# An Antibody Fv Against a Cyanobacterial Toxin

The target is a toxin from Cyanobacteriota, or possibly one domain of it, with this sequence: MSQRYVIAIQASRDIESIADYLANNSGFDAADRFTINLTKKFRKLTRFPNIGRRRDELSSGLRSLPFETYLIFYRSTSEEIEIARVVNGYQDLEAFRTYALTEDPK

The site spans helices, strands and loops, where lysines and arginines lie among exposed hydrophobic side chains.

The binder is an antibody Fv made of a heavy chain (HC) and a light chain (LC), and it starts as follows: VH: QVQLVQSGAEVKKPGSSVKVSCKASGYTFTKYGISWVRQAPGQGLEWIGGILVPDDDTNYNAKFQGRVTITVDKSTTTAYMELSSLRSEDTAVYFCARYEISDSAKYFDVWGQGTTVTVSS VL: DIQMTQSPSSLSASVGDRVTITCKASQSIFDDLAWYQQKPGKAPKFLIYAASNLASGVPDRFSGSGSGTDFTLTISSLQPEDFATYFCQQYLVIPLTFGQGTKLEIK

A model of the two together, with the target as the first chain:
């Protein structure tokens, strides 16, 4: 049985924002492909939870995995993968630290 | 003991294709990825793309998207890179290189010897 | 694409000298940086990963430092076999990109 994944509230907002941008600027097909391919990547993380680079310098237990021009930030436990954020990999990631990993209620 | 051995030099005409092989030995092939990197004469290194061997997941540099195909044959522990619609600027030495899957970013600890591809009109 | 810029483009030095080569990323790559050595007609040789960790079998006269955008490779006392071209590489995002190289020559 593979691990399951969950999407934190901040990651859900990230994904929605990206999908909305793509729909407005590149059409609904681009937004759909993004969502489908991103979901495939999340399922890959449940099979290979350690594939991402450790990012303990940002937050304990955090890992990052590139996906297209984005970075997927996630944590792995024995039971699940938590998708923490999905951000543009070409933005200033040092400024990211102050906002990046606000824990969601749950 | 860990090694990547590539196929021999190729001379090609513009518009044709080339397929370079990279035979891996001395390690568990399915625990690593394979990337392809090229170097034009007197120039730096340029990443072409790579493949995550266990599930055949490929990533390509957008510069080569549509002209490159990277594959593996797990039974022979061999990776392949095929580049089509060749131009004179594709003249380069082509290297395969491996990277670790787990906790790994894509840095390349073992490289093949290189395959010279010459595209001449 | 993240552009990697090395300085200097070439450098002359003598056996025994201390040499520093720099690599600058166009944006933060944290410490996702590798260094390679390449001799003419040969494949690159892996030296350093994660900015500062020596690869197995690399002499301890090599060291790396830096994080964010600014990185250095230092050779504390040059040996004859160290004259080569050195490349940095970022591995934070795709496409993977290399610096243009720094050629280290005998003075």
């Amino acid at each position: 049985m593979s691990q399951r994944y969950v999407i934190a509230i901040q990651a859900s907002r990230d994904i929605e924002s990206i999908a909305d941008y793509l729909a407005n600027n590149s059409g609904f097909d681009a937004a759909d492909r993004f969502t489908i391919n991103l979901t495939k990547k999340f399922r890959k993380l449940t099979r290979f939870p350690n594939i991402g680079r450790r990012r303990d310098e940002l937050s304990s237990g955090l890992r990052s995995l590139p996906f297209e021009t984005y970075l997927i930030f996630y944590r792995s436990t024995s039971e699940e993968i938590e998708i923490a954020r999905v951000v543009n990999g070409y933005q200033d990631l040092e400024a990211f630290r102050t906002y990046a990993l606000t824990e969601d209620p749950k | 003991q860990v090694q990547l051995v590539q196929s021999g030099a190729e001379v090609k005409k513009p518009g044709s294709s080339v397929k370079v092989s990279c035979k891996a030995s001395g390690y568990t092939f399915t625990k690593y990825g394979i990337s392809w990197v090229r170097q034009a004469p007197g120039q730096g290194l340029e990443w072409i793309g790579g493949i995550l061997v266990p599930d055949d997941d490929t990533n390509y540099n957008a510069k080569f998207q549509g002209r490159v195909t990277i594959t593996v044959d797990k039974s022979t522990t061999t990776a392949y890179m095929e580049l089509s619609s060749l131009r004179s600027e594709d003249t380069a030495v082509y290297f395969c290189a491996r990277y670790e899957i787990s906790d790994s970013a894509k840095y390349f600890d073992v490289w093949g010897q290189g395959t010279t591809v010459t595209v001449s009109s | 694409d993240i552009q990697m810029t090395q300085s200097p483009s070439s450098l002359s030095a003598s056996v025994g000298d201390r040499v520093t080569i720099t690599c600058k990323a166009s944006q933060s790559i944290f410490d996702d940086l590798a260094w390679y050595q390449q001799k003419p007609g040969k494949a690159p040789k892996f030296l350093i990963y994660a900015a500062s960790n020596l690869a197995s079998g690399v002499p301890d006269r090599f060291s790396g430092s830096g994080s964010g955008t600014d990185f250095t490779l230092t050779i504390s006392s040059l040996q004859p076999e160290d004259f080569a071209t050195y490349f940095c590489q970022q591995y934070l995002v795709i496409p993977l990109t290399f610096g243009q190289g720094t050629k280290l020559e005998i003075k």

Binder residues always carry HC or LC, residues without a chain label belong to the target, and numbering is sequential along each chain. All the structures and binding outcomes here are computed, and none is measured. Each step makes one or two swaps in the running best and is compared with it.

## CDR-H3, CDR-L1 and the arginine-rich loop

Can you tell me what HC S104G and LC D32E together do to affinity for the target? They are predicted to lower it. In the starting design, HC S104 in CDR-H3 only grazes I51, while LC D32 in CDR-L1 forms salt bridges with R53 and R55. The variant cannot be placed reliably on the target, so its contacts are unknown.

Glutamate keeps the negative charge but carries it one carbon farther out, and glycine removes a side chain altogether. This step alone cannot separate their effects. The starting design remains the running best.

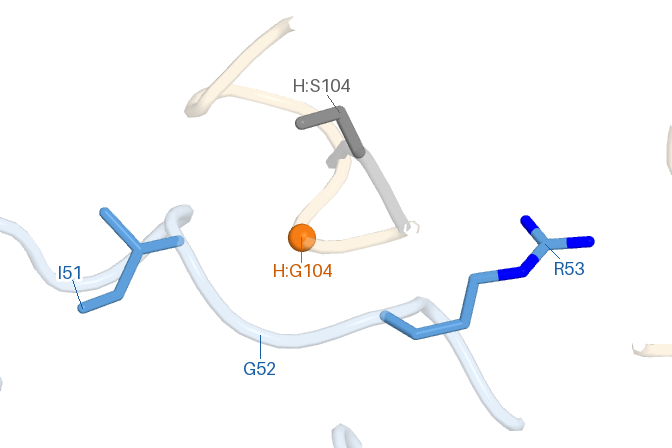
HC S104G is shown beside I51, G52 and R53, with the old side chain in gray, the new residue in orange and the target's residues in blue. In every panel, a dashed line is a polar contact in that particular model; the text counts only contacts that most of the models share.

What affinity change should we expect from LC Q27I with LC F30K? A decrease is predicted. Both positions are in CDR-L1, where LC Q27 hydrogen-bonds to the backbone of G89 and rests against Y90, and LC F30 lies on L58 and L93. No dependable bound structure emerges for the variant. Isoleucine cannot make that side-chain hydrogen bond, and lysine brings a charge to a pair of leucines, so either swap could be responsible. Neither is kept.

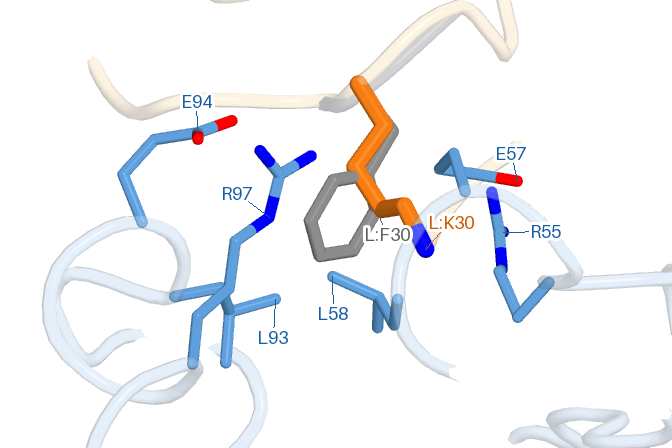
LC F30K, laid onto the earlier design's pose, is shown near R55, L58, L93 and E94.

How would you describe the change in predicted affinity from LC D32T? It falls. The aspartate pairs with R53 and R55, whereas the threonine variant has no clear position on the target. A neutral hydroxyl is probably a poor substitute for a carboxylate beside these arginines, and LC D32 stays.

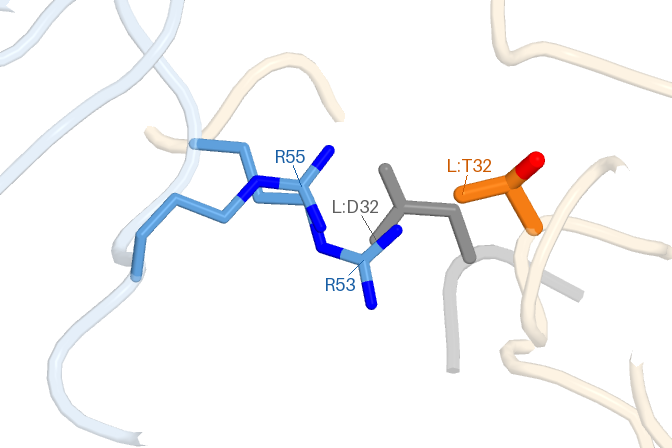
LC D32T is shown with the target's R53 and R55.

Could you tell me how binding shifts, if at all, with HC S104G alone? It shifts upward in the prediction. Where serine brushed only I51, glycine lies lightly along N50, I51, G52 and R53. Elsewhere, HC I101 loses its packing against I51, and HC D103 loses a hydrogen bond to the backbone of R54.

These contacts do not readily explain the gain, though a small, flexible residue may let CDR-H3 follow the target's loop with less strain. This variant becomes the running best, which also points to LC D32E as the likely trouble in the first step.

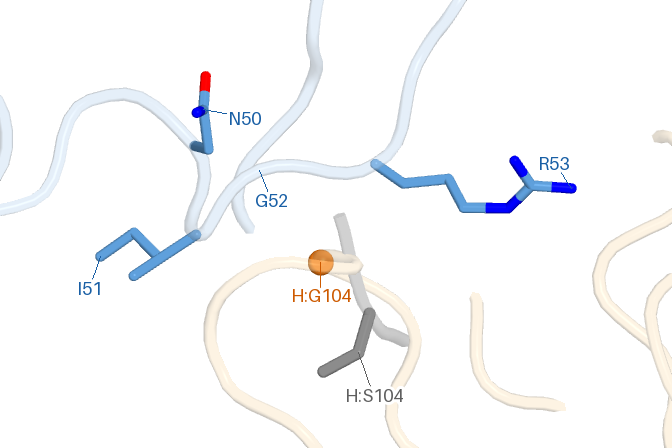
HC S104G is shown alongside N50, I51, G52 and R53.

How does LC D32S alter the interaction between binder and target? The modelled interaction is greatly diminished. In the running best, LC D32 presses against R53 as well as forming salt bridges with R53 and R55. With serine there, the complex is too uncertain to read. Like threonine, serine offers a hydroxyl without a charge, which suggests that polarity alone does not satisfy these arginines. The swap is dropped.

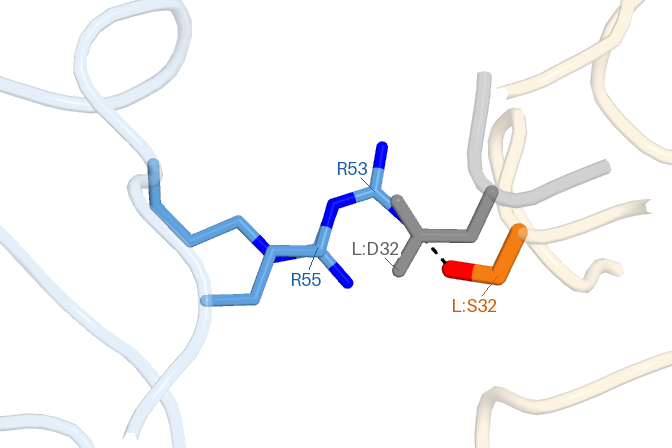
LC D32S is shown next to R53 and R55.

## The light chain's hydrophobic contacts and CDR-H3

After LC V93I, does the binder hold the target more or less avidly? Apparently neither, as predicted binding is about the same. This CDR-L3 valine sits against L71, G89 and Y90, and isoleucine meets the same residues, while its neighbour LC I94 loses contact with P66. There seems to be room for the extra carbon but little to gain from it, so the running best keeps valine.

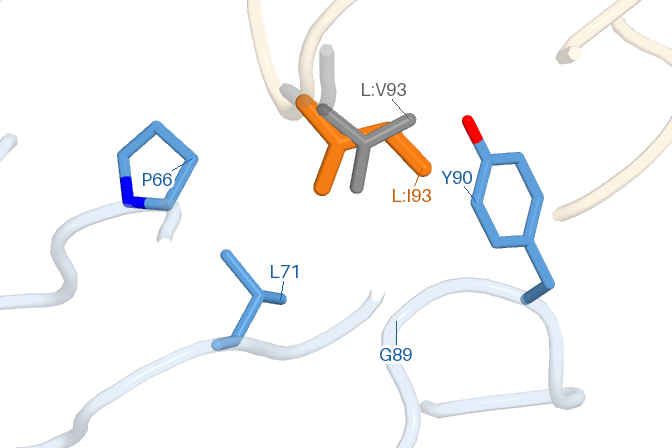
LC V93I is shown among P66, L71, G89 and Y90.

What do HC I101M and LC I94F together do to affinity? They are predicted to raise it. In CDR-H3, HC I101 only skims N50 and I51, whereas methionine settles against I51. In CDR-L3, LC F94 keeps the isoleucine's contact with P66 and its backbone hydrogen bond to Y90. Elsewhere, HC K106 gains a hydrogen bond to the backbone of I51, HC D55 loses its salt bridge with R47, and HC D57 stops leaning on K44.

The longer, unbranched methionine may reach the target more easily, and an aromatic ring often sits well against proline, but we cannot credit either swap separately. Both enter the running best.

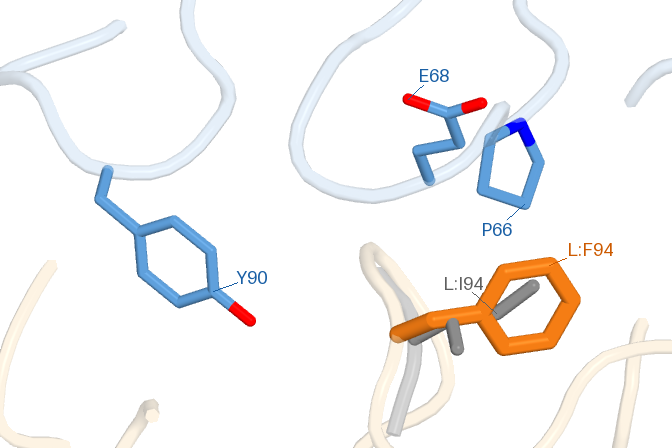
LC I94F is shown with P66, E68 and Y90.

What is the expected affinity change for LC F30I? A large decrease. The phenylalanine in CDR-L1 covers L58, L93 and E94, and the isoleucine variant yields no trustworthy pose. Since isoleucine is also hydrophobic, the likely lesson concerns shape: a broad, flat ring can span a surface that a shorter, branched side chain cannot. LC F30 is retained.

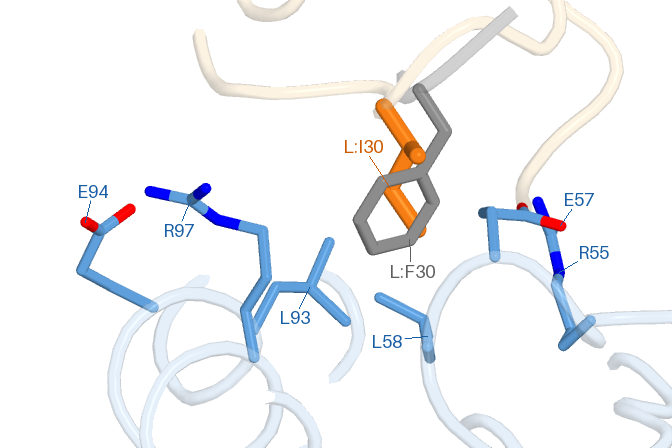
LC F30I is shown near R55, L58, L93 and E94.

Can you describe what happens to predicted affinity with LC L92H? It falls steeply. This CDR-L3 leucine nestles against the target's L71 and L93, and with histidine the binder's placement becomes uncertain. A polar ring between leucines would probably give up water without finding hydrogen-bond partners in return. The running best keeps LC L92.

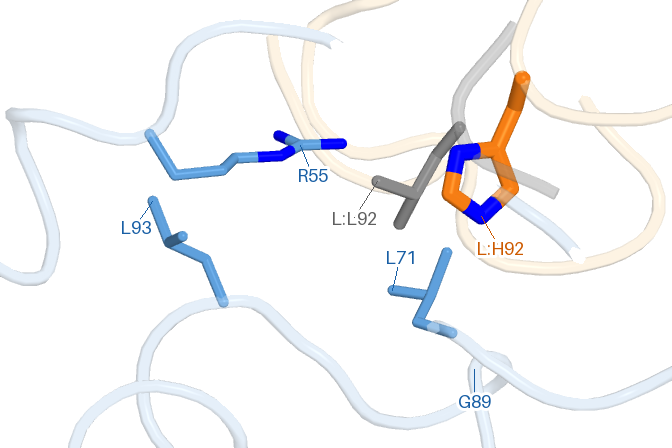
LC L92H is shown with R55, L71, G89 and L93.

## From CDR-H2 across to the light-chain loops

Would you tell me which way binding shifts, if it does, with HC D57N? It shifts far downward in the prediction. HC D57 in CDR-H2 forms a salt bridge with K41 on a target helix, and no reliable contacts can be assigned to the variant. Asparagine is nearly the same size and shape as aspartate, so the missing charge is the most plausible cause. The aspartate stays.

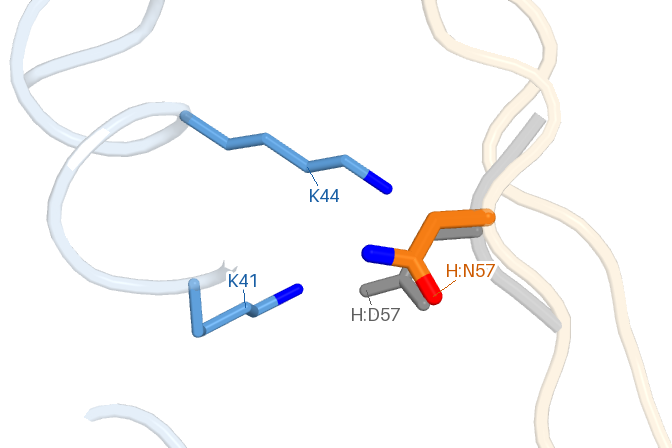
HC D57N, laid onto the earlier design's pose, is shown with K41 and K44.

How does LC F94H alter the interaction? It leaves the computed strength essentially unaltered. Histidine preserves both the packing against P66 and the backbone hydrogen bond to Y90. Farther away, HC D55 gains a salt bridge with K44, HC D57 comes to rest on K44, and LC F30 reaches R55, while HC M101 and HC K106 lose their contacts with I51.

This position probably tolerates histidine because a flat ring still faces the proline, and a backbone hydrogen bond needs no particular side chain. With no clear gain, the running best keeps LC F94.

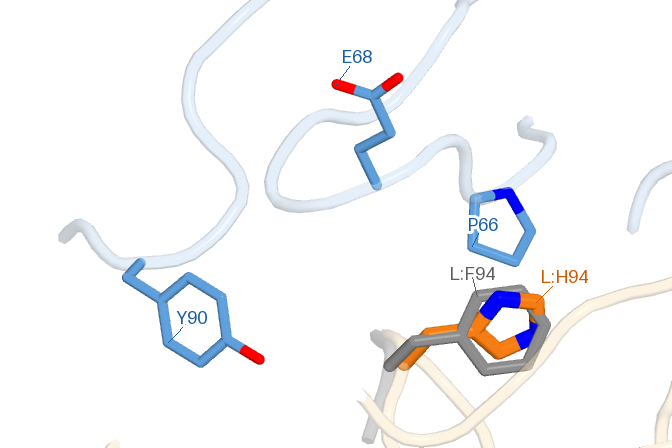
LC F94H is shown beside P66, E68 and Y90.

After LC F30E and LC D32E together, does the binder bind more or less avidly? Far less avidly, the prediction suggests. Beforehand, LC F30 lies across L58, L93 and E94, and LC D32 pairs with R53 and R55. Afterwards, no convincing complex is found.

Extra negative charge might seem suited to a basic site, but LC E30 would face leucines and the acidic E94, and LC E32 may overreach its arginine partners. We cannot divide the loss between the swaps, and neither is carried forward.

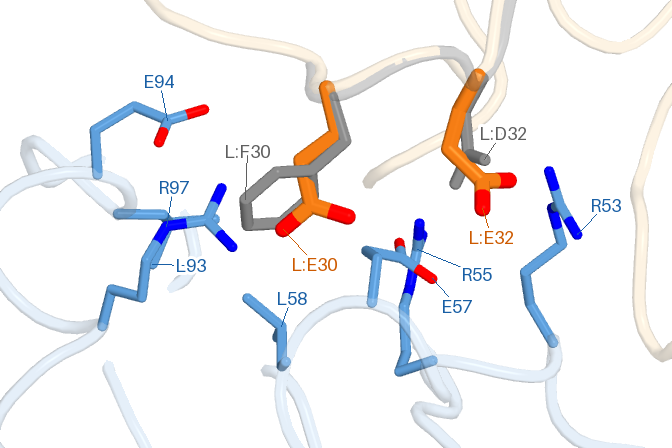
LC F30E and LC D32E, laid onto the earlier design's pose, are shown with R53, R55, L58, L93 and E94.

Can you tell me what LC D32W does to affinity? It is predicted to lower it sharply. The aspartate's salt bridges with R53 and R55 are impossible for tryptophan, and the variant's pose is unresolved. Tryptophan can stack against arginine in other settings, but here it removes the charge and probably adds too much bulk. LC D32 stays again.

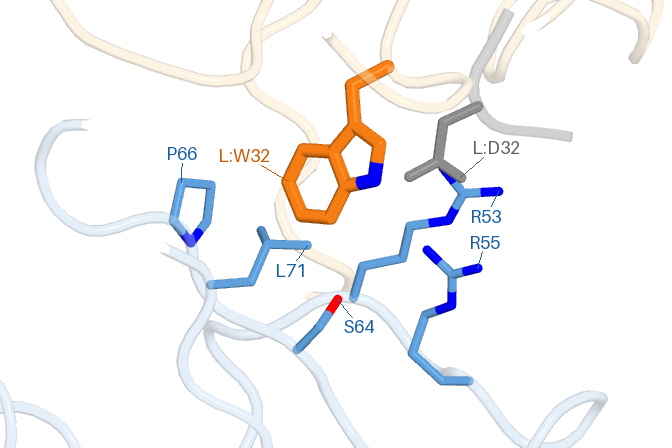
LC D32W is shown among R53, R55, S64, P66 and L71.

## The heavy-chain loops around I51

What change in affinity is expected for HC G104L? A large decrease. The glycine runs close beside the target's loop from N50 to R53, touching it only lightly, and the leucine variant cannot be positioned with any certainty. Light contact need not mean an empty pocket: the backbones may pass too close to admit a leucine. That reading also fits glycine's advantage over serine, and glycine is kept.

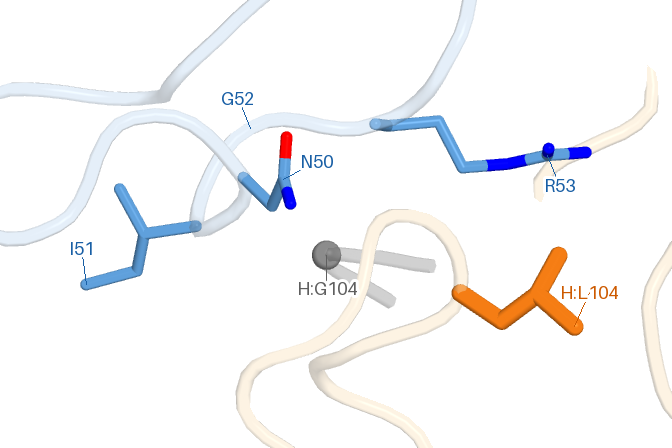
HC G104L, laid onto the earlier design's pose, is shown with N50, I51, G52 and R53.

How would you describe the effect of HC K106Y on predicted affinity? It rises. The CDR-H3 lysine hydrogen-bonds to the backbone of I51, whereas tyrosine rests against P66. HC D103 gains a backbone-to-backbone hydrogen bond with N50 and a hydrogen bond to the backbone of R54. HC M101 moves its contact from I51 to F48, and HC D55 loses its packing against F48.

The benefit may come from setting a ring against proline, from removing a positive charge near a basic surface, or from both. HC Y106 joins the running best.

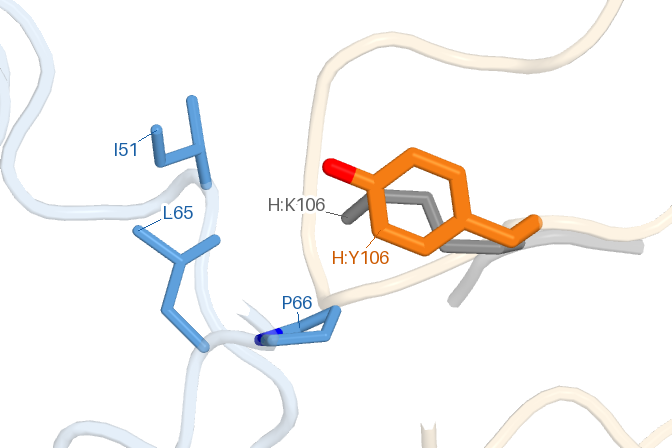
HC K106Y is shown near I51, L65 and P66.

Could you say how binding shifts, if at all, with HC L52D? Predicted binding shifts strongly upward. This CDR-H2 leucine touched K44 and I51 in the starting design but has no consistent target contact in the running best. Aspartate forms a salt bridge with K44, and HC M101 regains its packing against I51. An idle hydrophobic side chain thus gives way to one that complements the helix's positive charge, which probably accounts for the gain. The swap is kept.

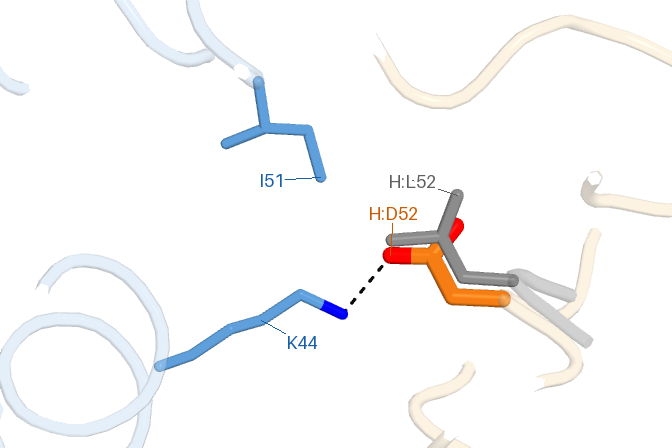
HC L52D is shown with K44 and I51.

## The whole interface

The best design overall carries HC L52D, HC I101M, HC S104G, HC K106Y and LC I94F. It is predicted to bind far better than the start, and its interface is modelled with confidence. Its sequence is: VH: QVQLVQSGAEVKKPGSSVKVSCKASGYTFTKYGISWVRQAPGQGLEWIGGIDVPDDDTNYNAKFQGRVTITVDKSTTTAYMELSSLRSEDTAVYFCARYEMSDGAYYFDVWGQGTTVTVSS VL: DIQMTQSPSSLSASVGDRVTITCKASQSIFDDLAWYQQKPGKAPKFLIYAASNLASGVPDRFSGSGSGTDFTLTISSLQPEDFATYFCQQYLVFPLTFGQGTKLEIK

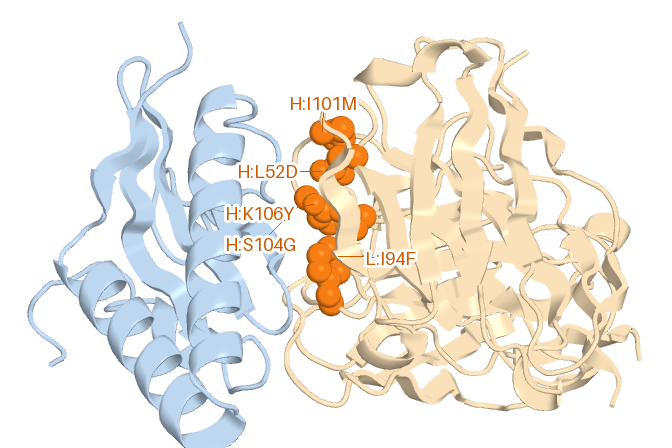
The whole final complex is shown with the target in pale blue, the binder in pale orange and the side chains that differ from the start as orange spheres.

So what does this target want from a binder? The predictions favor aspartates facing its basic residues. HC D52, HC D55 and HC D57 gather at K44, with HC D57 also reaching K41. HC D103 pairs with R53 and R54, and LC D32 with R53 and R55.

They also favor well-fitted hydrophobic side chains: the ring of LC F30 over L58 and L93, LC L92 and LC V93 against L71, and the rings of HC Y106 and LC F94 against P66. HC M101 lies on F48 and I51, though its benefit is seen only jointly with LC F94. CDR-H3 does best with the minimal HC G104, whose backbone hydrogen-bonds to that of I51 in the final complex. There is some latitude in CDR-L3, where LC V93I and LC F94H make little difference.

The predictions argue against neutralizing HC D57 or LC D32, and probably against lengthening the latter. They also disfavor giving up the ring of LC F30, putting a polar ring in place of LC L92, and adding bulk at HC G104.